# Editing a minibinder against a Rhizophagus irregularis retrotransposon gag domain-containing protein

Target sequence: MPTFSGKEDEDVNDWIRQFEVAFTVSGRPEENIRQNKANIAITCLRKITLQWYNEEKEKVTANLVNWCDHNDNRNLKSKLINRFTREDVKRRKMIELTRIKQEINKSVKEYTRRFRLILRIATRGQALHEMYQVNYFIQGLELMLEYQVRRSSSTNLNDAVNIARREEEAKGKLLIKTIGLNIGQVG

Starting binder sequence: DKESQERKNRELNQLKKEVDKFEEKVEKIAKNPKLRKKYKEKLKKAKPVLEDYAEVFKIYVPDYGEKAEKLLKILDEIDKDKALSEGN

A model of the two together, with the target as the first chain:
């Protein structure tokens, strides 16, 4: 089982991925698998990460019995990610978030996937106000979509994404397909 | 912000190319009554998209804003042609 010490050169997400693979390969019983996975992960913690665990388990805001939980981010995996994602990584991702652009000839769907991935990393342990999220998302859209989405005055990211997807569908199909497909045939 | 301006310029150039291609096709359609009839409804659907191009161009590239407005007038003339709608 790989260990995790929380050193500056250790990536908590890389360790989690390696740990989860090693746990799966170990062939452990399915009974109480979430609790067993958490218990084994604790035995892999070293130095500041073990110290953090001993302090965190005493808090009412934590529920470190299970490795992960669909309905609760108080679990061990979520708490480890939030605590030990390096500050330099989060800062680099925040800068990326302010600069991310929809690539030429790439869909809003592809851009949204990249945007949300970067946003999730950049906001680990610190929330970003929804209007900043919306503004960064809109400013990265291709020029026509940026204009169209900005005029809709979205107040949350999901609305901005939905509007951008609808506008992309309408614009890209109407201008190019309406004219370019059929004139050569009649010619 | 230099990168942002360069990207914006590349996107504007791409929009100019789309309008130039659209203009070429619209001019061919406008000259041919058979094509005017065939494409009337498609051009009507394209109108709101071209209106958005015109608004963006007015901000950044005024001469293409004028080009887009000229094309919008041509689309309006094709749309108003009652013979194309009622011609059997």
């Amino acid at each position: 089982m790989p260990t995790f010490s929380g050193k500056e050169d250790e990536d908590v997400n890389d360790w989690i991925r390696q740990f989860e693979v090693a746990f799966t390969v170990s062939g452990r019983p399915e009974e109480n698998i979430r609790q067993n996975k958490a218990n084994i992960a604790i035995t892999c913690l070293r130095k500041i990460t073990l110290q953090w665990y001993n302090e965190e388990k005493e808090k009412v805001t934590a529920n470190l019995v299970n490795w992960c939980d669909h309905n609760d981010n108080r679990n061990l995996k979520s708490k480890l990610i939030n605590r030990f994602t390096r500050e330099d990584v989060k800062r680099r991702k925040m800068i990326e978030l302010t600069r991310i652009k929809q690539e030429i000839n790439k869909s809003v769907k592809e851009y949204t996937r990249r945007f949300r991935l970067i946003l999730r990393i950049a906001t680990r342990g610190q929330a970003l106000h929804e209007m900043y999220q919306v503004n960064y998302f809109i400013q990265g859209l291709e020029l026509m979509l940026e204009y169209q989405v900005r005029r809709s005055s979205s107040t949350n990211l999901n609305d901005a994404v939905n509007i951008a997807r609808r506008e992309e569908e309408a614009k890209g199909k109407l201008l190019i397909k309406t004219i370019g497909l059929n004139i050569g045939q009649v010619g | 912000d230099k990168e942002s301006q360069e990207r914006k310029n590349r996107e504007l150039n791409q929009l100019k190319k789309e309008v130039d291609k659209f203009e070429e096709k619209v001019e061919k359609i406008a000259k041919n009554p058979k094509l005017r009839k065939k494409y009337k409804e498609k051009l009507k659907k394209a109108k709101p998209v071209l209106e958005d191009y015109a608004e963006v161009f007015k901000i950044y590239v005024p001469d293409y804003g004028e080009k887009a407005e000229k094309l919008l007038k041509i689309l309006d003339e094709i749309d108003k042609d009652k013979a194309l709608s009622e011609g059997n």

The binder has 88 residues, so every residue numbered above 100 here belongs to the target. All structures and binding outcomes below are computed predictions rather than measurements.

The starting binder meets the target with two helices. The early part of helix 1 lies against target Lys101, Gln102, Glu142 and Leu143. Helix 2 runs past target Met144, Tyr147, Gln148 and Arg151. Farther along the site, the helix pair meets a hydrophobic stretch of the target that includes Leu175, Ile179 and Ile183. This design is the first running best.

## R7D/E11K

Both edits reverse a charge on helix 1. Binder Arg7 rests against target Lys101 and hydrogen-bonds to the Gln102 backbone, while Glu11 touches Glu142 and Leu143 and bonds to the Leu143 backbone. The pair is predicted to diminish binding and is dropped. No reliable pose emerges. Disrupted backbone hydrogen bonds are a plausible cause, but the two edits cannot be separated.

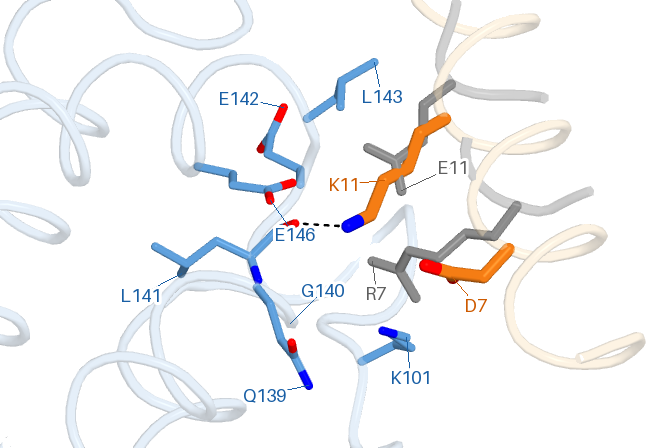
R7D/E11K near target Lys101, Glu142 and Leu143, with old side chains in gray, new ones in orange and target residues in blue. Throughout, dashed lines are the polar contacts of just the one model drawn; only those that persist from model to model count as bonds in the text.

## K42L/L50F

On helix 2, binder Lys42 only grazes target Thr178, and Leu50 has no consistent target partner. Together the edits are predicted to boost binding, making this variant the running best. Leu42 settles against Lys177, Thr178 and Leu181, while Phe50 still lacks a stable contact. Binder Glu18 and Lys21 now reach Ile179, and Phe22 trades Leu175 and Ile179 for Thr178. Leucine probably suits this partly nonpolar patch better than lysine, although Phe50 could contribute indirectly.

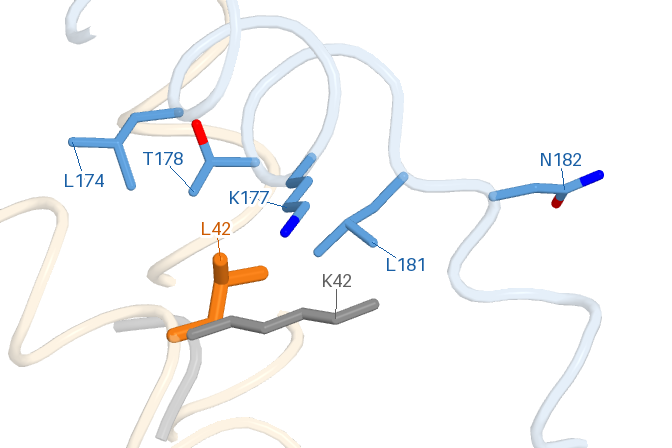
K42L beside target Lys177, Thr178 and Leu181.

## E11M/L12Y

Binder Glu11 lies against target Ile104, Glu142 and Leu143 and bonds to the Leu143 backbone. Leu12 also touches Leu143. This variant is predicted to diminish binding sharply and is set aside. The binder cannot be placed with confidence. Methionine is a poor substitute for a polar hydrogen-bonding group, and tyrosine may crowd Leu143, so either could be responsible.

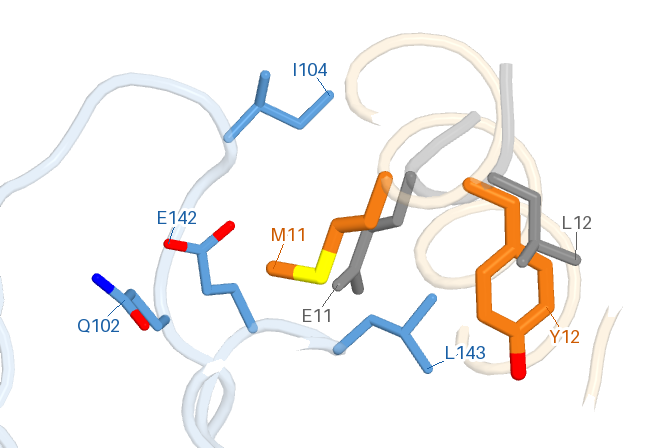
E11M/L12Y with target Ile104, Glu142 and Leu143.

## I29N

Binder Ile29, late in helix 1, leans on target Ile183. Asparagine here is predicted to diminish binding, so isoleucine stays. Asn29 finds no lasting contact, and binder Lys25, Lys28 and Tyr39 lose interactions with the loop carrying Leu181 and Ile183. New contacts from Glu18, Lys21 and Phe22 apparently do not compensate. A hydrophobic side chain at 29 seems to help hold this target loop in place.

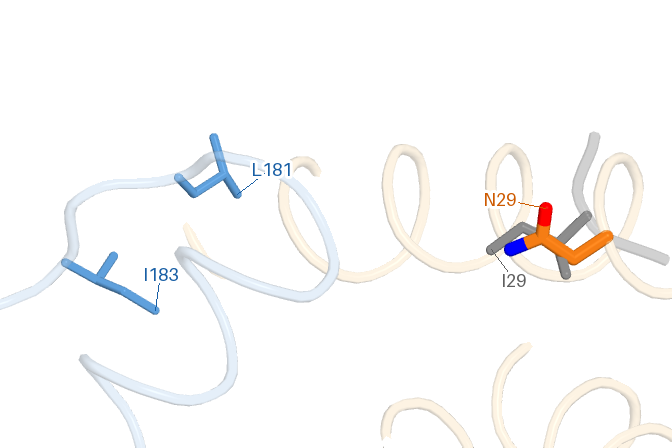
I29N next to target Leu181 and Ile183.

## K25N

Binder Lys25 lies along target Leu181 and hydrogen-bonds to its backbone. Predicted binding is essentially unchanged with asparagine, and the running best keeps lysine. Asn25 bonds to the backbone of Thr178 and Ile179 and touches Ile183. One way of holding the target backbone appears to substitute for another.

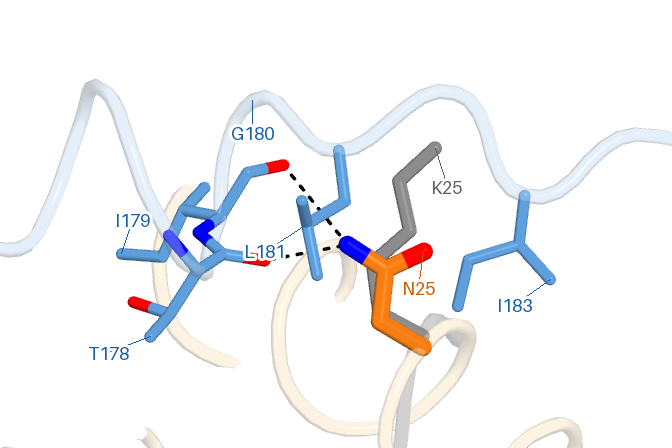
K25N among target Thr178, Ile179, Leu181 and Ile183.

## A46D

Binder Ala46, on helix 2, makes only glancing contact with target Leu174 and Thr178. The edit is predicted to diminish binding greatly and is not kept. The variant has no dependable pose. Alanine probably occupies a tight spot, where a larger, charged side chain would have to shed water with little in return.

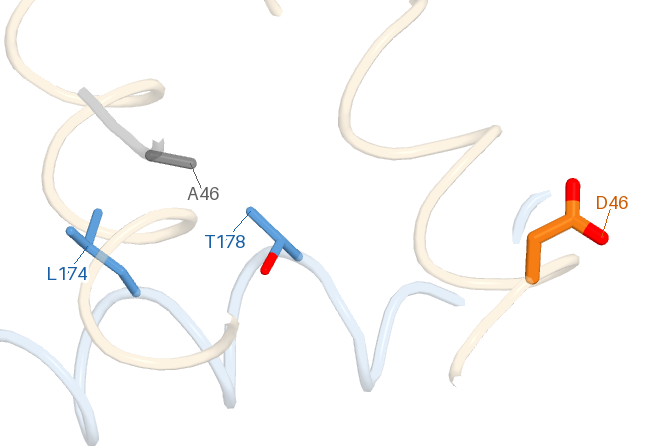
A46D near target Leu174 and Thr178, with the variant laid onto the earlier design's pose.

## L12Y/E18W/Y53F

Binder Leu12 touches target Leu143, Glu18 forms a salt bridge with Lys171 and meets Ile179, and Tyr53 rests on Met144. The combination is predicted to diminish binding severely, leaving the running best as it is. With no trustworthy pose, the cause is open: added bulk, the lost salt bridge or the missing hydroxyl. L12Y is shared with an earlier steep loss, which is suggestive but does not isolate it.

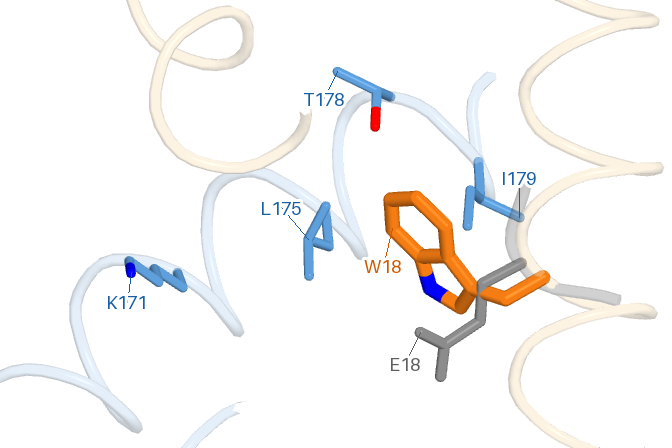
E18W with target Lys171, Leu175, Thr178 and Ile179.

## E55P

Binder Glu55 sits in helix 2 against target Tyr147. Proline is predicted to diminish binding by a wide margin and is discarded. No convincing complex forms in the prediction. Proline lacks the backbone NH that a helix uses for hydrogen bonding, so it likely distorts the segment carrying binder Asp52, Tyr53 and Val56.

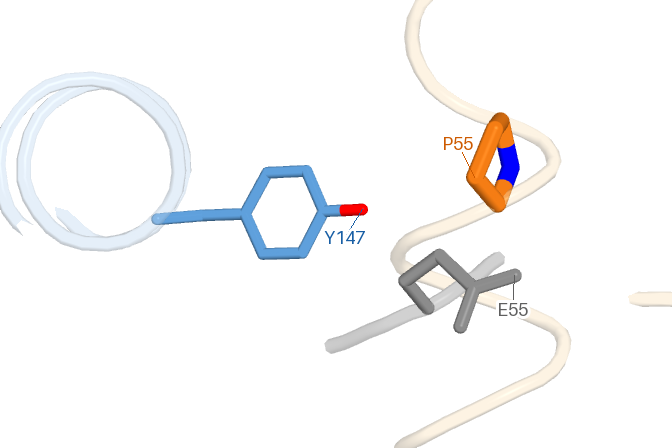
E55P beside target Tyr147.

## E11Q

Binder Glu11 contacts target Ile104, Glu142 and Leu143, with a hydrogen bond to the Leu143 backbone. Swapping its acid for an amide is predicted to boost binding, and Gln11 joins the running best. It keeps that bond and the contacts with Glu142 and Leu143. Binder Arg7 gains a bond to the Gly140 backbone, though it also sits close to the positive Lys101. Glutamine probably relieves repulsion from Glu142 while preserving reach and hydrogen bonding.

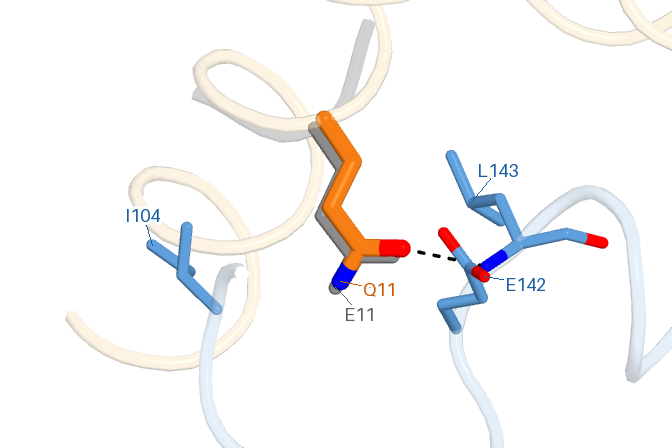
E11Q with target Ile104, Glu142 and Leu143.

## K21F/V56R/Y60W

Binder Lys21 touches target Ile179, Val56 fits against Met144 and Tyr147, and Tyr60 meets Leu143. These edits are predicted to diminish binding heavily, and none is carried forward. The binder shifts on the target: Phe21 meets Gly180, Ile183 and Gly184, Arg56 forms a salt bridge with Glu169, and Trp60 has no regular partner. A long, charged arginine may not fit valine's hydrophobic seat, though the other edits could also drive the move.

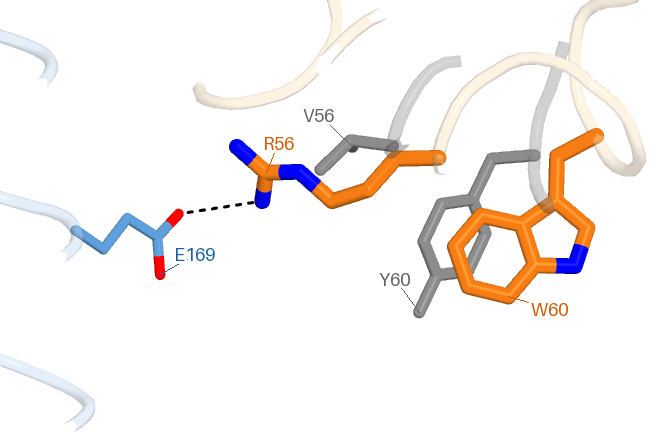
V56R/Y60W and target Glu169, with the old binder laid onto the new pose.

## L35Y

Binder Leu35, early in helix 2, contacts target Ile183. Tyrosine leaves predicted binding about level and is not adopted. Tyr35 keeps Ile183, reaches Gly184 and bonds to its backbone, while binder Phe50 loses a contact it has by now made with Leu175. The gains and the loss may roughly cancel.

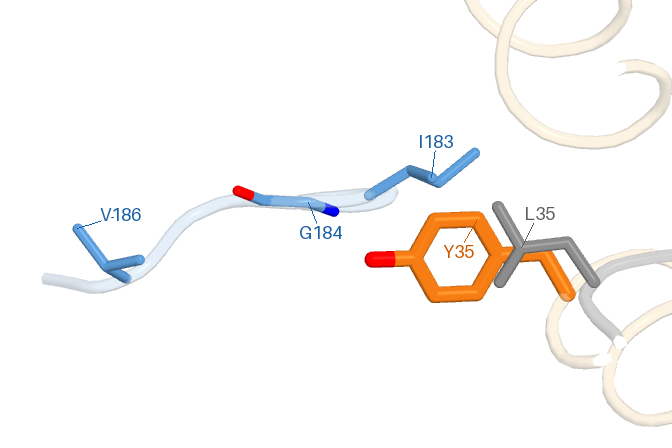
L35Y near target Ile183, Gly184 and Val186.

## L35F

The same binder Leu35, still against target Ile183, now becomes a ring without a hydroxyl. Phenylalanine is predicted to boost binding, and the variant takes over as the running best. Phe35 stays on Ile183. Elsewhere, binder Phe22 gains Leu175, Lys25 gains Thr178 and Lys45 gains Leu174, while Tyr53 loses packing against Lys171. Since tyrosine makes little difference, a ring alone is not enough, and a fully nonpolar one may suit this spot better.

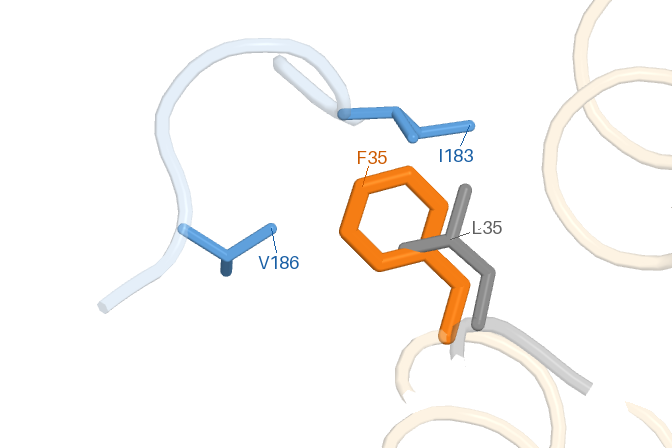
L35F near target Ile183 and Val186.

## K8L

Binder Lys8 just brushes target Leu143. Predicted binding hardly moves with leucine, so the running best stands. Leu8 does make firmer contact with Leu143. That residue already has several binder partners, which may leave little to gain.

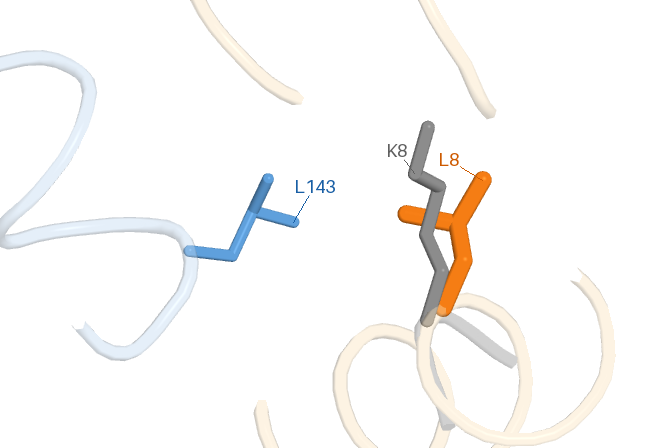
K8L beside target Leu143.

## R7K/Y39L/Y53F

Binder Arg7 lies against target Lys101 and bonds to the backbone of Gln102 and Gly140. Tyr39 touches Leu181, and Tyr53 meets Met144 and Leu175 while hydrogen-bonding to Lys171. The variant is predicted to diminish binding steeply and is dropped. Its placement on the target is uncertain. Lysine is less able than arginine to bridge backbone groups, leucine has less reach than tyrosine, and phenylalanine lacks the hydroxyl. Any of these could matter.

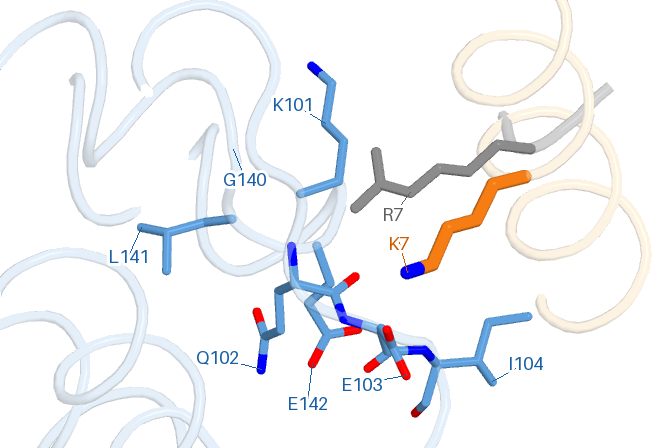
R7K among target Lys101, Gln102, Ile104 and Gly140.

## E18H

Binder Glu18 makes a salt bridge with target Lys171 and touches Ile179. With histidine, binding is predicted to hold steady, and the running best is unchanged. His18 gives up the salt bridge and lies against Leu175 and Ile179. Binder Phe35, Ala46 and Val49 gain contacts as Phe22, Lys25 and Leu42 lose some. Ring packing seems able to stand in for the charge pair.

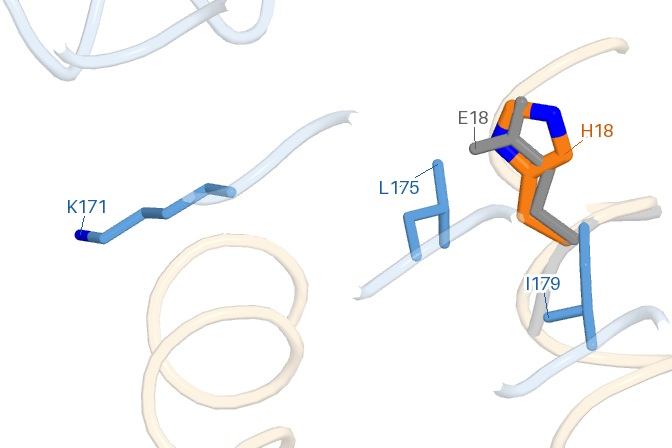
E18H with target Lys171, Leu175 and Ile179.

## K8L/R10I/E18H

Binder Lys8 skims target Leu143, Arg10 rests on Ile104, and Glu18 pairs with Lys171 and touches Ile179. As a set, the edits are predicted to boost binding, and all enter the running best. Leu8 meets Leu143, Ile10 sits on Ile104, and His18 lies against Leu175 and Ile179. Among other shifts, binder Arg7 and Gln11 also close on Ile104, and Gln11 leaves Glu142.

Better hydrophobic cover around Ile104 is a plausible reason. K8L and E18H are each neutral alone, but R10I is never tried by itself, so the gain could belong to it or to the combination.

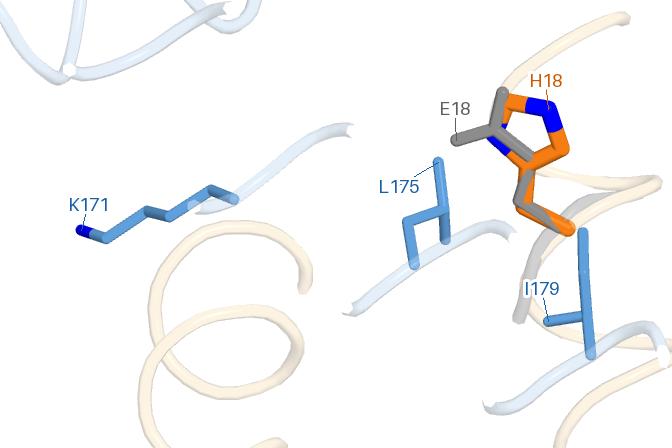
E18H in the combined variant, with target Lys171, Leu175 and Ile179.

## The final design

The overall best carries K8L/R10I/E11Q/E18H/L35F/K42L/L50F. These edits are predicted to boost binding greatly over the start, and the modelled interface is confident.

Final binder sequence: DKESQERLNIQLNQLKKHVDKFEEKVEKIAKNPKFRKKYKELLKKAKPVFEDYAEVFKIYVPDYGEKAEKLLKILDEIDKDKALSEGN

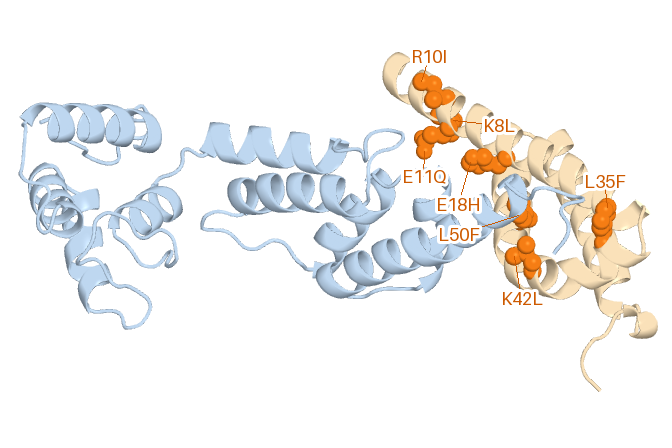
The whole final complex, with the target in pale blue, the binder in pale orange and side chains that differ from the start as orange spheres.

## What this target wants from a binder

Around target Ile104 and Leu143, the predictions favor hydrogen bonds to the target backbone, flanked by aliphatic side chains. Binder Arg7 and Gln11 supply the bonds, with a neutral amide preferred to an acid at 11. Leu8, Ile10 and Leu12 supply the packing.

In the middle, the favored design covers target Leu143, Met144 and Tyr147 with binder Leu15, Tyr53, Val56 and Tyr60. Binder Asp52 pairs with Arg151 and Lys171, though no variant tests it.

Along target Leu174 to Ile183, the predictions favor nonpolar binder residues: isoleucine at 29, phenylalanine at 35, a small alanine at 46, and Leu42 together with Phe50. Binder positions 18 and 25 are more forgiving, accepting histidine and asparagine respectively.

The predictions argue against a small polar residue at binder position 29, an acid at 46 and proline at 55. Larger aromatics at 12, 18 or 60, arginine at 56, and replacing Arg7, Tyr39 or Tyr53 also look risky, but that evidence comes only from combined edits.